Biochemist: The target is a MerR family DNA-binding transcriptional regulator from Actinomycetes, with this sequence: MQMLIGELAEYVGTSPRSLRHYEQQGLLSPERGANGYRVYDETDVIRAVNVKELFDAGLTSADVRQYLVAGCLDQPLMAAPRCSAELETVRQRLASVDELIGRLERTRERLVERSRGLEDELDVG

The starting design is a 70-residue minibinder: SMEALKREAFQVQLRGFRAAKKAPDQERASELFRELYQNYMAAKTAGEEEFRRLLARMQELAREIMRLAQ

The two are predicted to dock like this:
């Protein structure tokens, strides 16, 4: 059972460009057919579905690679037992997201203060 | 032929997966799909008679998942 890139993109619900990106990130390794086209076997199909699902959940390529290294992408995530890397990976991503939120909150506070200062100046004018 | 049966089994599990992702009751759909997939994996090493039994069960589970996805 093999698919070409267009068939896989349609099945996964993504684009051929995204699938090529997954390959560039080392998350897929399809073989090449006689004419140089990418050919995706069953393992590739399962990994592509899993990779898209993890990106949709807000994980980064680095996070997804942790799943791959742990051997957690070879069965549909919905069907598989809990991956040993899953909790730690999600915790690390949450910590990174919390840090970003903190930075954005501080930026928002500075902009509010600058806005109030400008309003005071314009009221005087 | 066994190749046609294997193709059908692969297609059934793919359809089951897509339906399970769409179902409002994700917990129930995941339970059904997990059983469907366990049958799919068992079928890969089964003889023809057992393969047909497992495929029939997979088709039954896929139909139930599709009902949940409506």
């Amino acid at each position: 059972m093999q698919m070409l890139i267009g068939e896989l993109a349609e099945y996964v619900g993504t684009s051929p460009r995204s699938l090529r990106h997954y390959e560039q990130q080392g998350l897929l390794s399809p073989e090449r057919g006689a004419n140089g086209y990418r050919v995706y076997d069953e393992t590739d199909v399962i990994r592509a579905v899993n990779v898209k699902e993890l990106f949709d959940a807000g994980l980064t390529s680095a996070d997804v690679r942790q799943y791959l290294v742990a051997g957690c992408l070879d069965q549909p995530l919905m069907a598989a037992p809990r991956c040993s890397a899953e909790l730690e990976t999600v915790r690390q991503r949450l910590a990174s997201v919390d840090e970003l939120i903190g930075r954005l909150e501080r930026t928002r506070e500075r902009l509010v203060e600058r806005s109030r200062g400008l309003e005071d100046e314009l009221d005087v004018g | 032929s066994m190749e046609a049966l294997k193709r059908e089994a692969f297609q059934v599990q793919l359809r089951g997966f897509r339906a399970a992702k769409k179902a409002p009751d994700q917990e129930r759909a995941s339970e059904l799909f997990r059983e469907l997939y366990q049958n799919y994996m068992a079928a890969k090493t089964a003889g023809e008679e057992e393969f047909r039994r497992l495929l029939a069960r997979m088709q039954e589970l896929a139909r139930e998942i599709m009902r949940l996805a409506q």

Where do they meet?

Structural biologist: The site includes the target's N-terminal Met1, the helical residues Tyr11, Glu42, Val45 and Val49, and a loop carrying Pro76, Met78 and Ala79. The binder's first helix presents Phe10, Leu14, Phe17, Arg18 and Ala20. On its second helix, Ser30, Phe33, Arg34 and Tyr37 meet the loop, while Tyr40 and Lys44 reach target Glu42. All the structures and effects on binding here are computed predictions, not measurements.

Biochemist: What does Phe10Ala, in the binder's first helix, do?

Structural biologist: It is predicted to weaken binding. Phe10 rests against the target's Met1, Glu42 and Val45, and with alanine the binder cannot be placed reliably. A methyl group probably leaves too much of that patch uncovered.

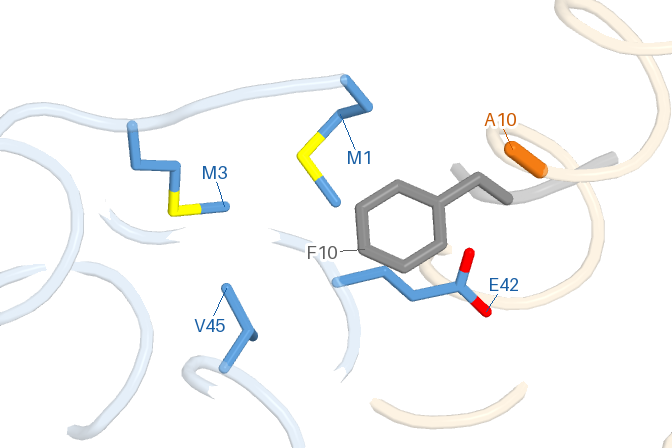
Phe10Ala, with the old side chain in gray, the new one in orange, and target Met1, Met3, Glu42 and Val45 in blue. Here and below, any dashes link polar atoms that lie close in one sampled model; some don't hold up in repeat predictions, and the text doesn't count them.

Biochemist: And Phe10His at the same position?

Structural biologist: Predicted affinity is far lower than for the starting design. Again there is no trustworthy pose to inspect. Histidine keeps a ring, but a smaller, more polar one, which may be a poor partner for the target's Met1 and Val45. Phe10 stays.

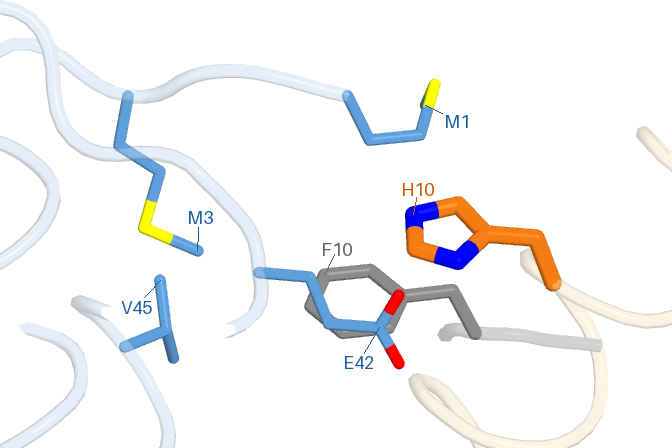
Phe10His beside target Met1, Met3, Glu42 and Val45.

Biochemist: How about Ala20Leu, further along that helix?

Structural biologist: That is expected to hurt. Ala20 sits against target Met78, and the leucine variant has no dependable placement. There may be too little room for a larger side chain, so alanine is kept.

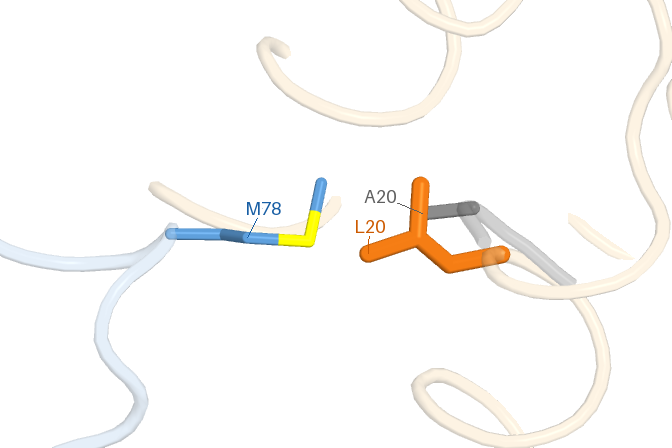
Ala20Leu next to target Met78.

Biochemist: What happens with Arg18Met?

Structural biologist: Predicted affinity is about the same. Arg18 lies against target Tyr11 and hydrogen bonds to its backbone. Methionine gives that up and touches target Val49 instead, plausibly an even trade. The mutation is not carried forward.

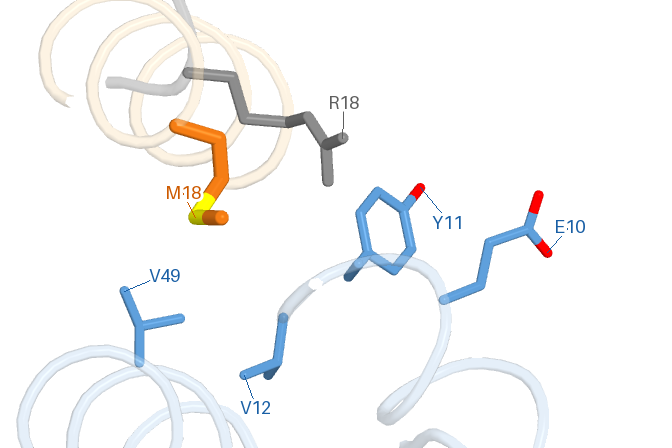
Arg18Met with target Glu10, Tyr11, Val12 and Val49.

Biochemist: In the second helix, what about Lys44His?

Structural biologist: It is expected to make little difference. Lys44 forms a salt bridge with target Glu42, whereas histidine meets the target's Pro76 and Ala79. The whole binder sits differently, so this says little about the value of the salt bridge alone. Lysine remains.

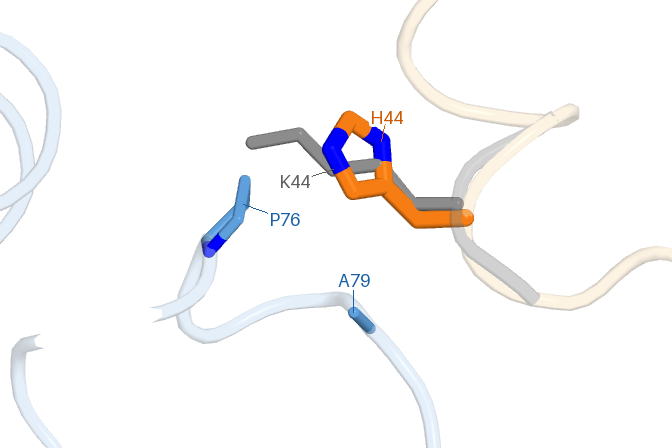
Lys44His near target Pro76 and Ala79, with the old binder laid onto the new pose.

Biochemist: Back in the first helix, how does Leu14Trp fare?

Structural biologist: Predicted binding is essentially unchanged. Leu14 contacts target Tyr11 and makes a backbone hydrogen bond to it. Tryptophan still touches that tyrosine and reaches target Val49, but the hydrogen bond is gone. The position seems to accept extra bulk without profiting from it, and leucine stays.

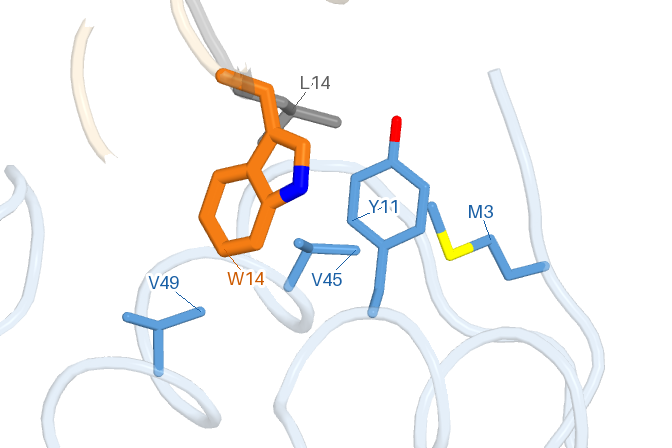
Leu14Trp among target Met3, Tyr11, Val45 and Val49.

Biochemist: What does Ala20Phe do?

Structural biologist: It is predicted to weaken binding. Where alanine fits against target Met78, phenylalanine leaves the binder's placement uncertain. Aromatic rings often pair well with methionine, so this result, together with the leucine variant, suggests a shortage of space.

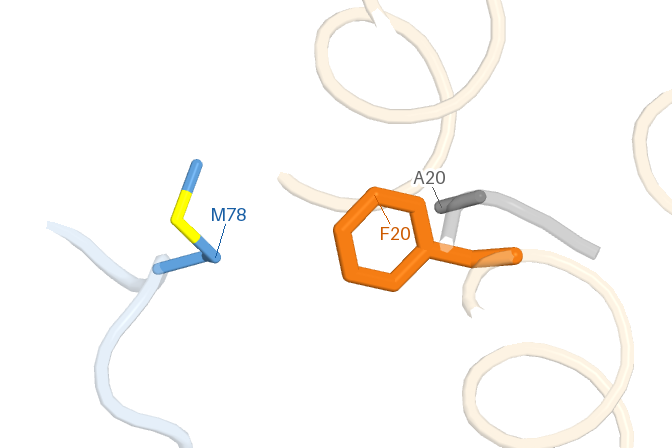
Ala20Phe next to target Met78.

Biochemist: And Phe17Tyr, a turn earlier?

Structural biologist: That is expected to help. The ring keeps its contacts with the target's Val49, Pro76 and Met78, and the added hydroxyl hydrogen bonds to target Glu53. The benefit probably comes from gaining a polar partner without sacrificing nonpolar packing. This variant becomes the best design so far.

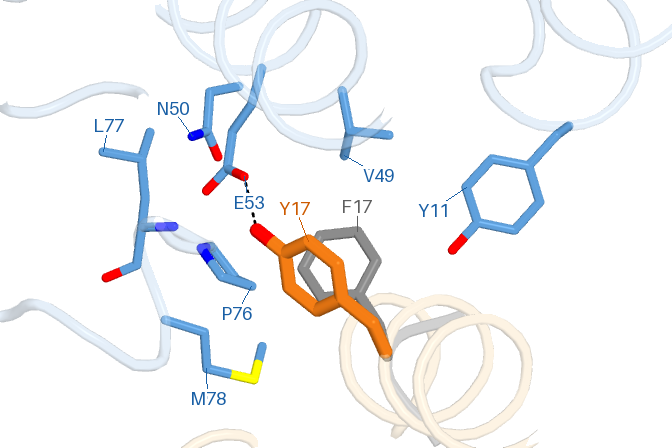
Phe17Tyr with target residues including Val49, Asn50, Glu53, Pro76 and Met78.

Biochemist: With Tyr17 in place, what does Phe33Met do in the second helix?

Structural biologist: Predicted affinity is lower. Phe33 spans the target's Pro76, Met78 and Ala79, while methionine reaches only Met78. Binder Tyr17 gains a hydrogen bond to target Asn50, but that apparently cannot replace a broad, rigid ring lying across the loop. Phe33 is retained.

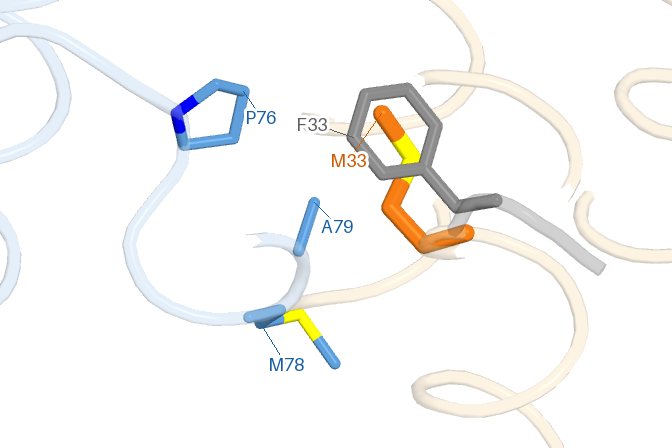
Phe33Met beside target Pro76, Met78 and Ala79.

Biochemist: What about Gln11Trp in the binder's first helix?

Structural biologist: No real change in binding is predicted. Glutamine only grazes target Met1, and tryptophan lies against both Met1 and Met3. The extra contact brings no evident benefit, perhaps because packing against the end of a chain is worth little. Glutamine stays.

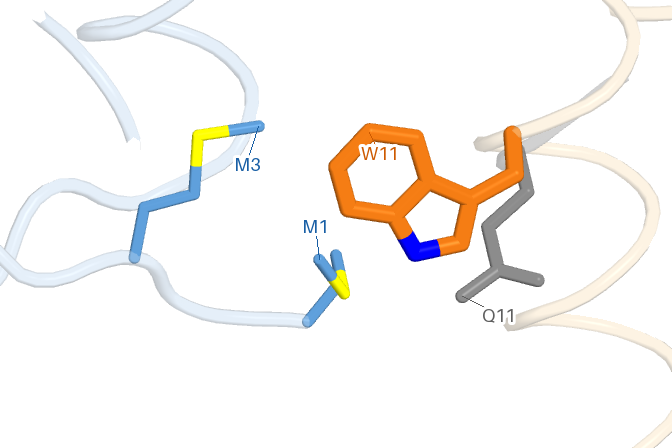
Gln11Trp with target Met1 and Met3.

Biochemist: How does Lys44Leu compare with the best design so far?

Structural biologist: It comes out about level in predicted affinity. The salt bridge to target Glu42 goes, and the binder adopts a different pose, with leucine against the target's Pro76, Met78 and Ala79 and its backbone hydrogen bonded to that of Ala80. As with histidine, new contacts may offset the loss. The mutation is not kept.

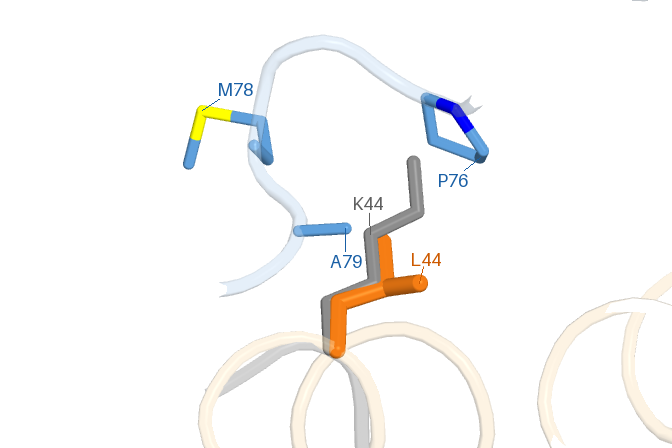
Lys44Leu near target Pro76, Met78 and Ala79, with the old binder laid onto the new pose.

Biochemist: And Arg34Met, also in the second helix?

Structural biologist: It is expected to hurt. Arg34 hydrogen bonds to the backbone of target Met78. Methionine has no side-chain donor and only brushes the target's Met78 and Ala79. I infer that arginine helps hold the loop by its main chain, and it stays.

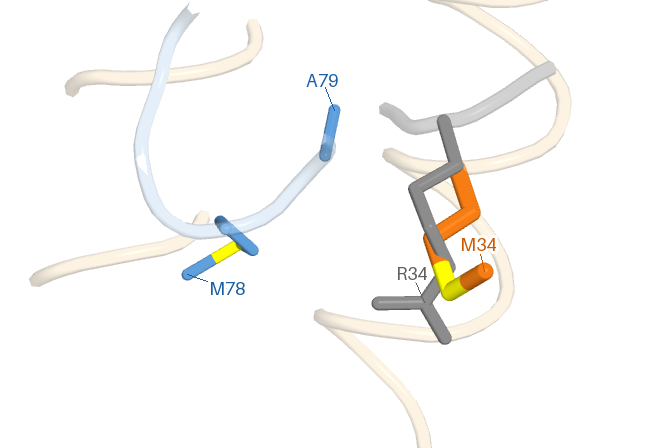
Arg34Met beside target Met78 and Ala79.

Biochemist: What comes of Leu14Val?

Structural biologist: Binding is predicted to weaken. Valine still touches target Tyr11 but lacks the backbone hydrogen bond, while binder Lys21 gains contact with target Met78. Tryptophan loses that same bond at no apparent cost, so valine's shorter reach or lower helix propensity is the likelier cause. Leucine is kept.

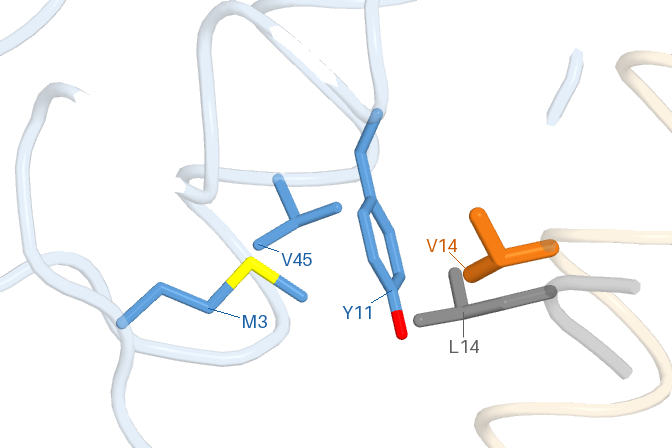
Leu14Val with target Met3, Tyr11 and Val45.

Biochemist: What about Lys21Leu, in the same helix?

Structural biologist: Predicted affinity is much higher. Lysine only skims the target's Val49, Glu53 and Met78, whereas leucine settles against Glu53 and Met78. A compact nonpolar side chain probably covers the methionine and the glutamate's carbon stem better than a flexible, charged one.

Other contacts shift too. Binder Tyr17 switches its hydrogen bond from target Glu53 to Asn50, and binder Arg34 now touches target Ala80. Binder Leu14 loses its backbone bond to target Tyr11, and binder Ser30 leaves target Met78. The gain may partly reflect this wider adjustment. The variant, carrying Tyr17 and Leu21, is now the best design so far.

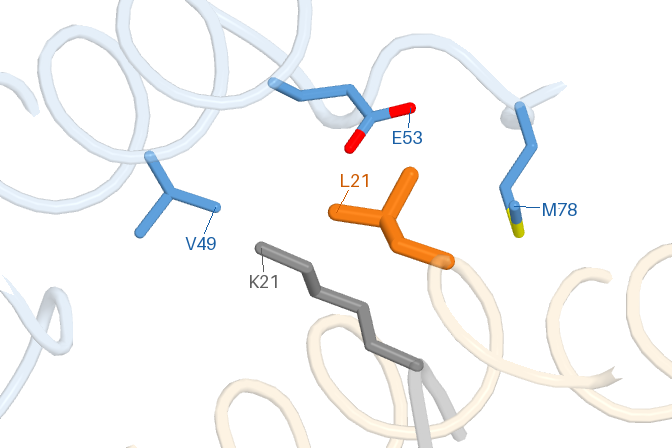
Lys21Leu among target Val49, Glu53 and Met78.

Biochemist: On that background, what does Phe10Ile do?

Structural biologist: It is expected to hurt. Isoleucine keeps contact with the target's Met1 and Glu42 but misses Val45. Binder Gln13 gains a hydrogen bond to target Glu42, and binder Leu14 regains its backbone bond to target Tyr11, yet these do not make up the difference. Hydrophobicity seems insufficient without the ring's reach, so Phe10 remains.

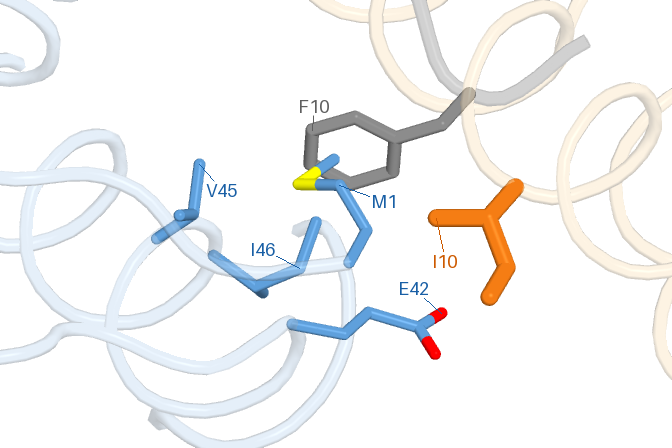
Phe10Ile with target Met1, Glu42, Val45 and Ile46.

Biochemist: And Tyr17Ile?

Structural biologist: That is predicted to weaken binding greatly. In the best design so far, tyrosine contacts the target's Val49, Pro76 and Met78, and hydrogen bonds to Asn50 and the backbone of Leu77. Isoleucine retains only the Pro76 contact. The binder's Phe33 and Arg34 pick up target Ala79, and its Tyr37 picks up Gln75, while Arg34 leaves target Ala80. None of that appears to replace a side chain bridging the target's helix and loop. Tyrosine stays.

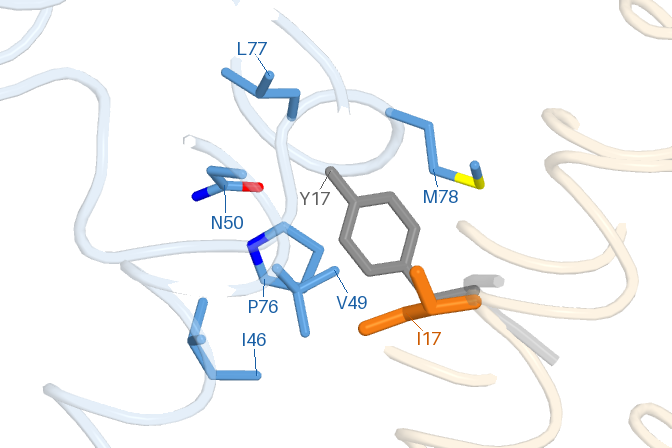
Tyr17Ile among target Ile46, Val49, Asn50, Pro76, Leu77 and Met78.

Biochemist: How does Arg18Ile fare?

Structural biologist: It is predicted to strengthen binding. Arginine's hydrogen bond to the backbone of target Tyr11 gives way to packing against both Tyr11 and Val49. Methionine reached only Val49 and was neutral, so isoleucine's branched shape may fit better between them. However, methionine was assessed before Tyr17 and Leu21 were present, so the background could matter too. Ile18 joins them in the best design so far.

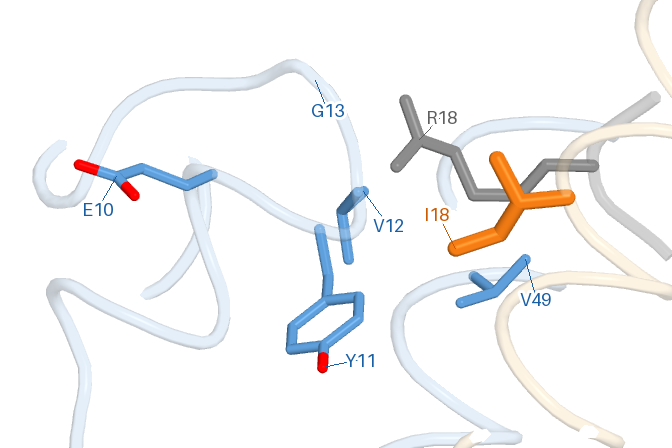
Arg18Ile with target Glu10, Tyr11, Val12, Gly13 and Val49.

Biochemist: What happens with Tyr17Val?

Structural biologist: Predicted affinity is far lower. Valine scarcely reaches the target's Val49 and Pro76, losing tyrosine's close packing and its hydrogen bonds to target Asn50 and the Leu77 backbone. Binder Ile18 also loses target Val49. Binder Phe33 gains target Ala79, and binder Arg34 is no longer near the like charge of target Arg82, but neither compensates. Like isoleucine, valine is probably too short here, and it has no hydroxyl. It is not kept.

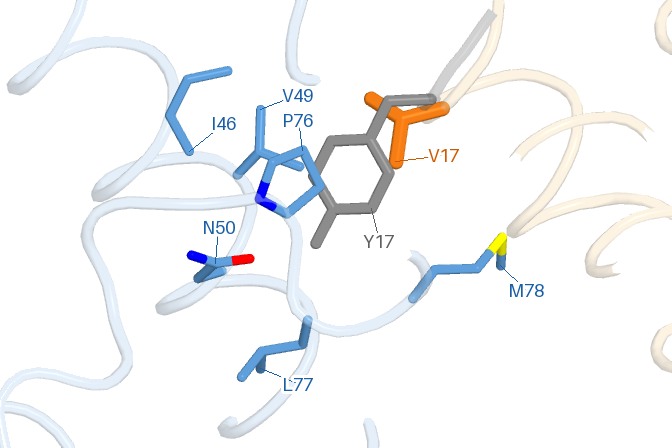
Tyr17Val among target Ile46, Val49, Asn50, Pro76, Leu77 and Met78.

Biochemist: Which design is best overall?

Structural biologist: The one combining Phe17Tyr, Arg18Ile and Lys21Leu. Its predicted affinity is far higher than the starting design's, and its interface is modelled with confidence. Its sequence is: SMEALKREAFQVQLRGYIAALKAPDQERASELFRELYQNYMAAKTAGEEEFRRLLARMQELAREIMRLAQ

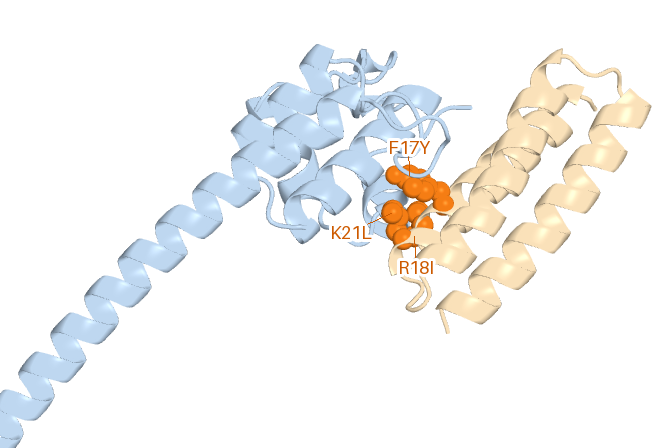
The whole final complex, with the target in pale blue, the binder in pale orange, and the side chains that differ from the start as orange spheres.

Biochemist: So what does this target want from a binder?

Structural biologist: The predictions favor a largely nonpolar face with well-placed hydrogen bonds. At its center is tyrosine at binder position 17, packed between the target's Val49, Pro76 and Met78 and bonded to Asn50 and the Leu77 backbone. Around it they favor leucine at 21 against target Glu53 and Met78, isoleucine at 18 against target Tyr11 and Val49, and phenylalanine at 10 over target Met1, Glu42, Val45 and Ile46. Position 14 takes leucine or tryptophan against target Tyr11.

On the binder's second helix, they favor an aromatic ring at 33 and arginine at 34 to hold the target's loop. Binder Tyr37 also lies on that loop and Tyr40 hydrogen bonds to target Glu42, though no variant tests either.

The mutations at binder positions 11 and 44 offer no predicted gain. What the predictions disfavor is bulk at 20, valine at 14, methionine at 33 or 34, a smaller or more polar side chain at 10, and short aliphatic side chains in place of Tyr17.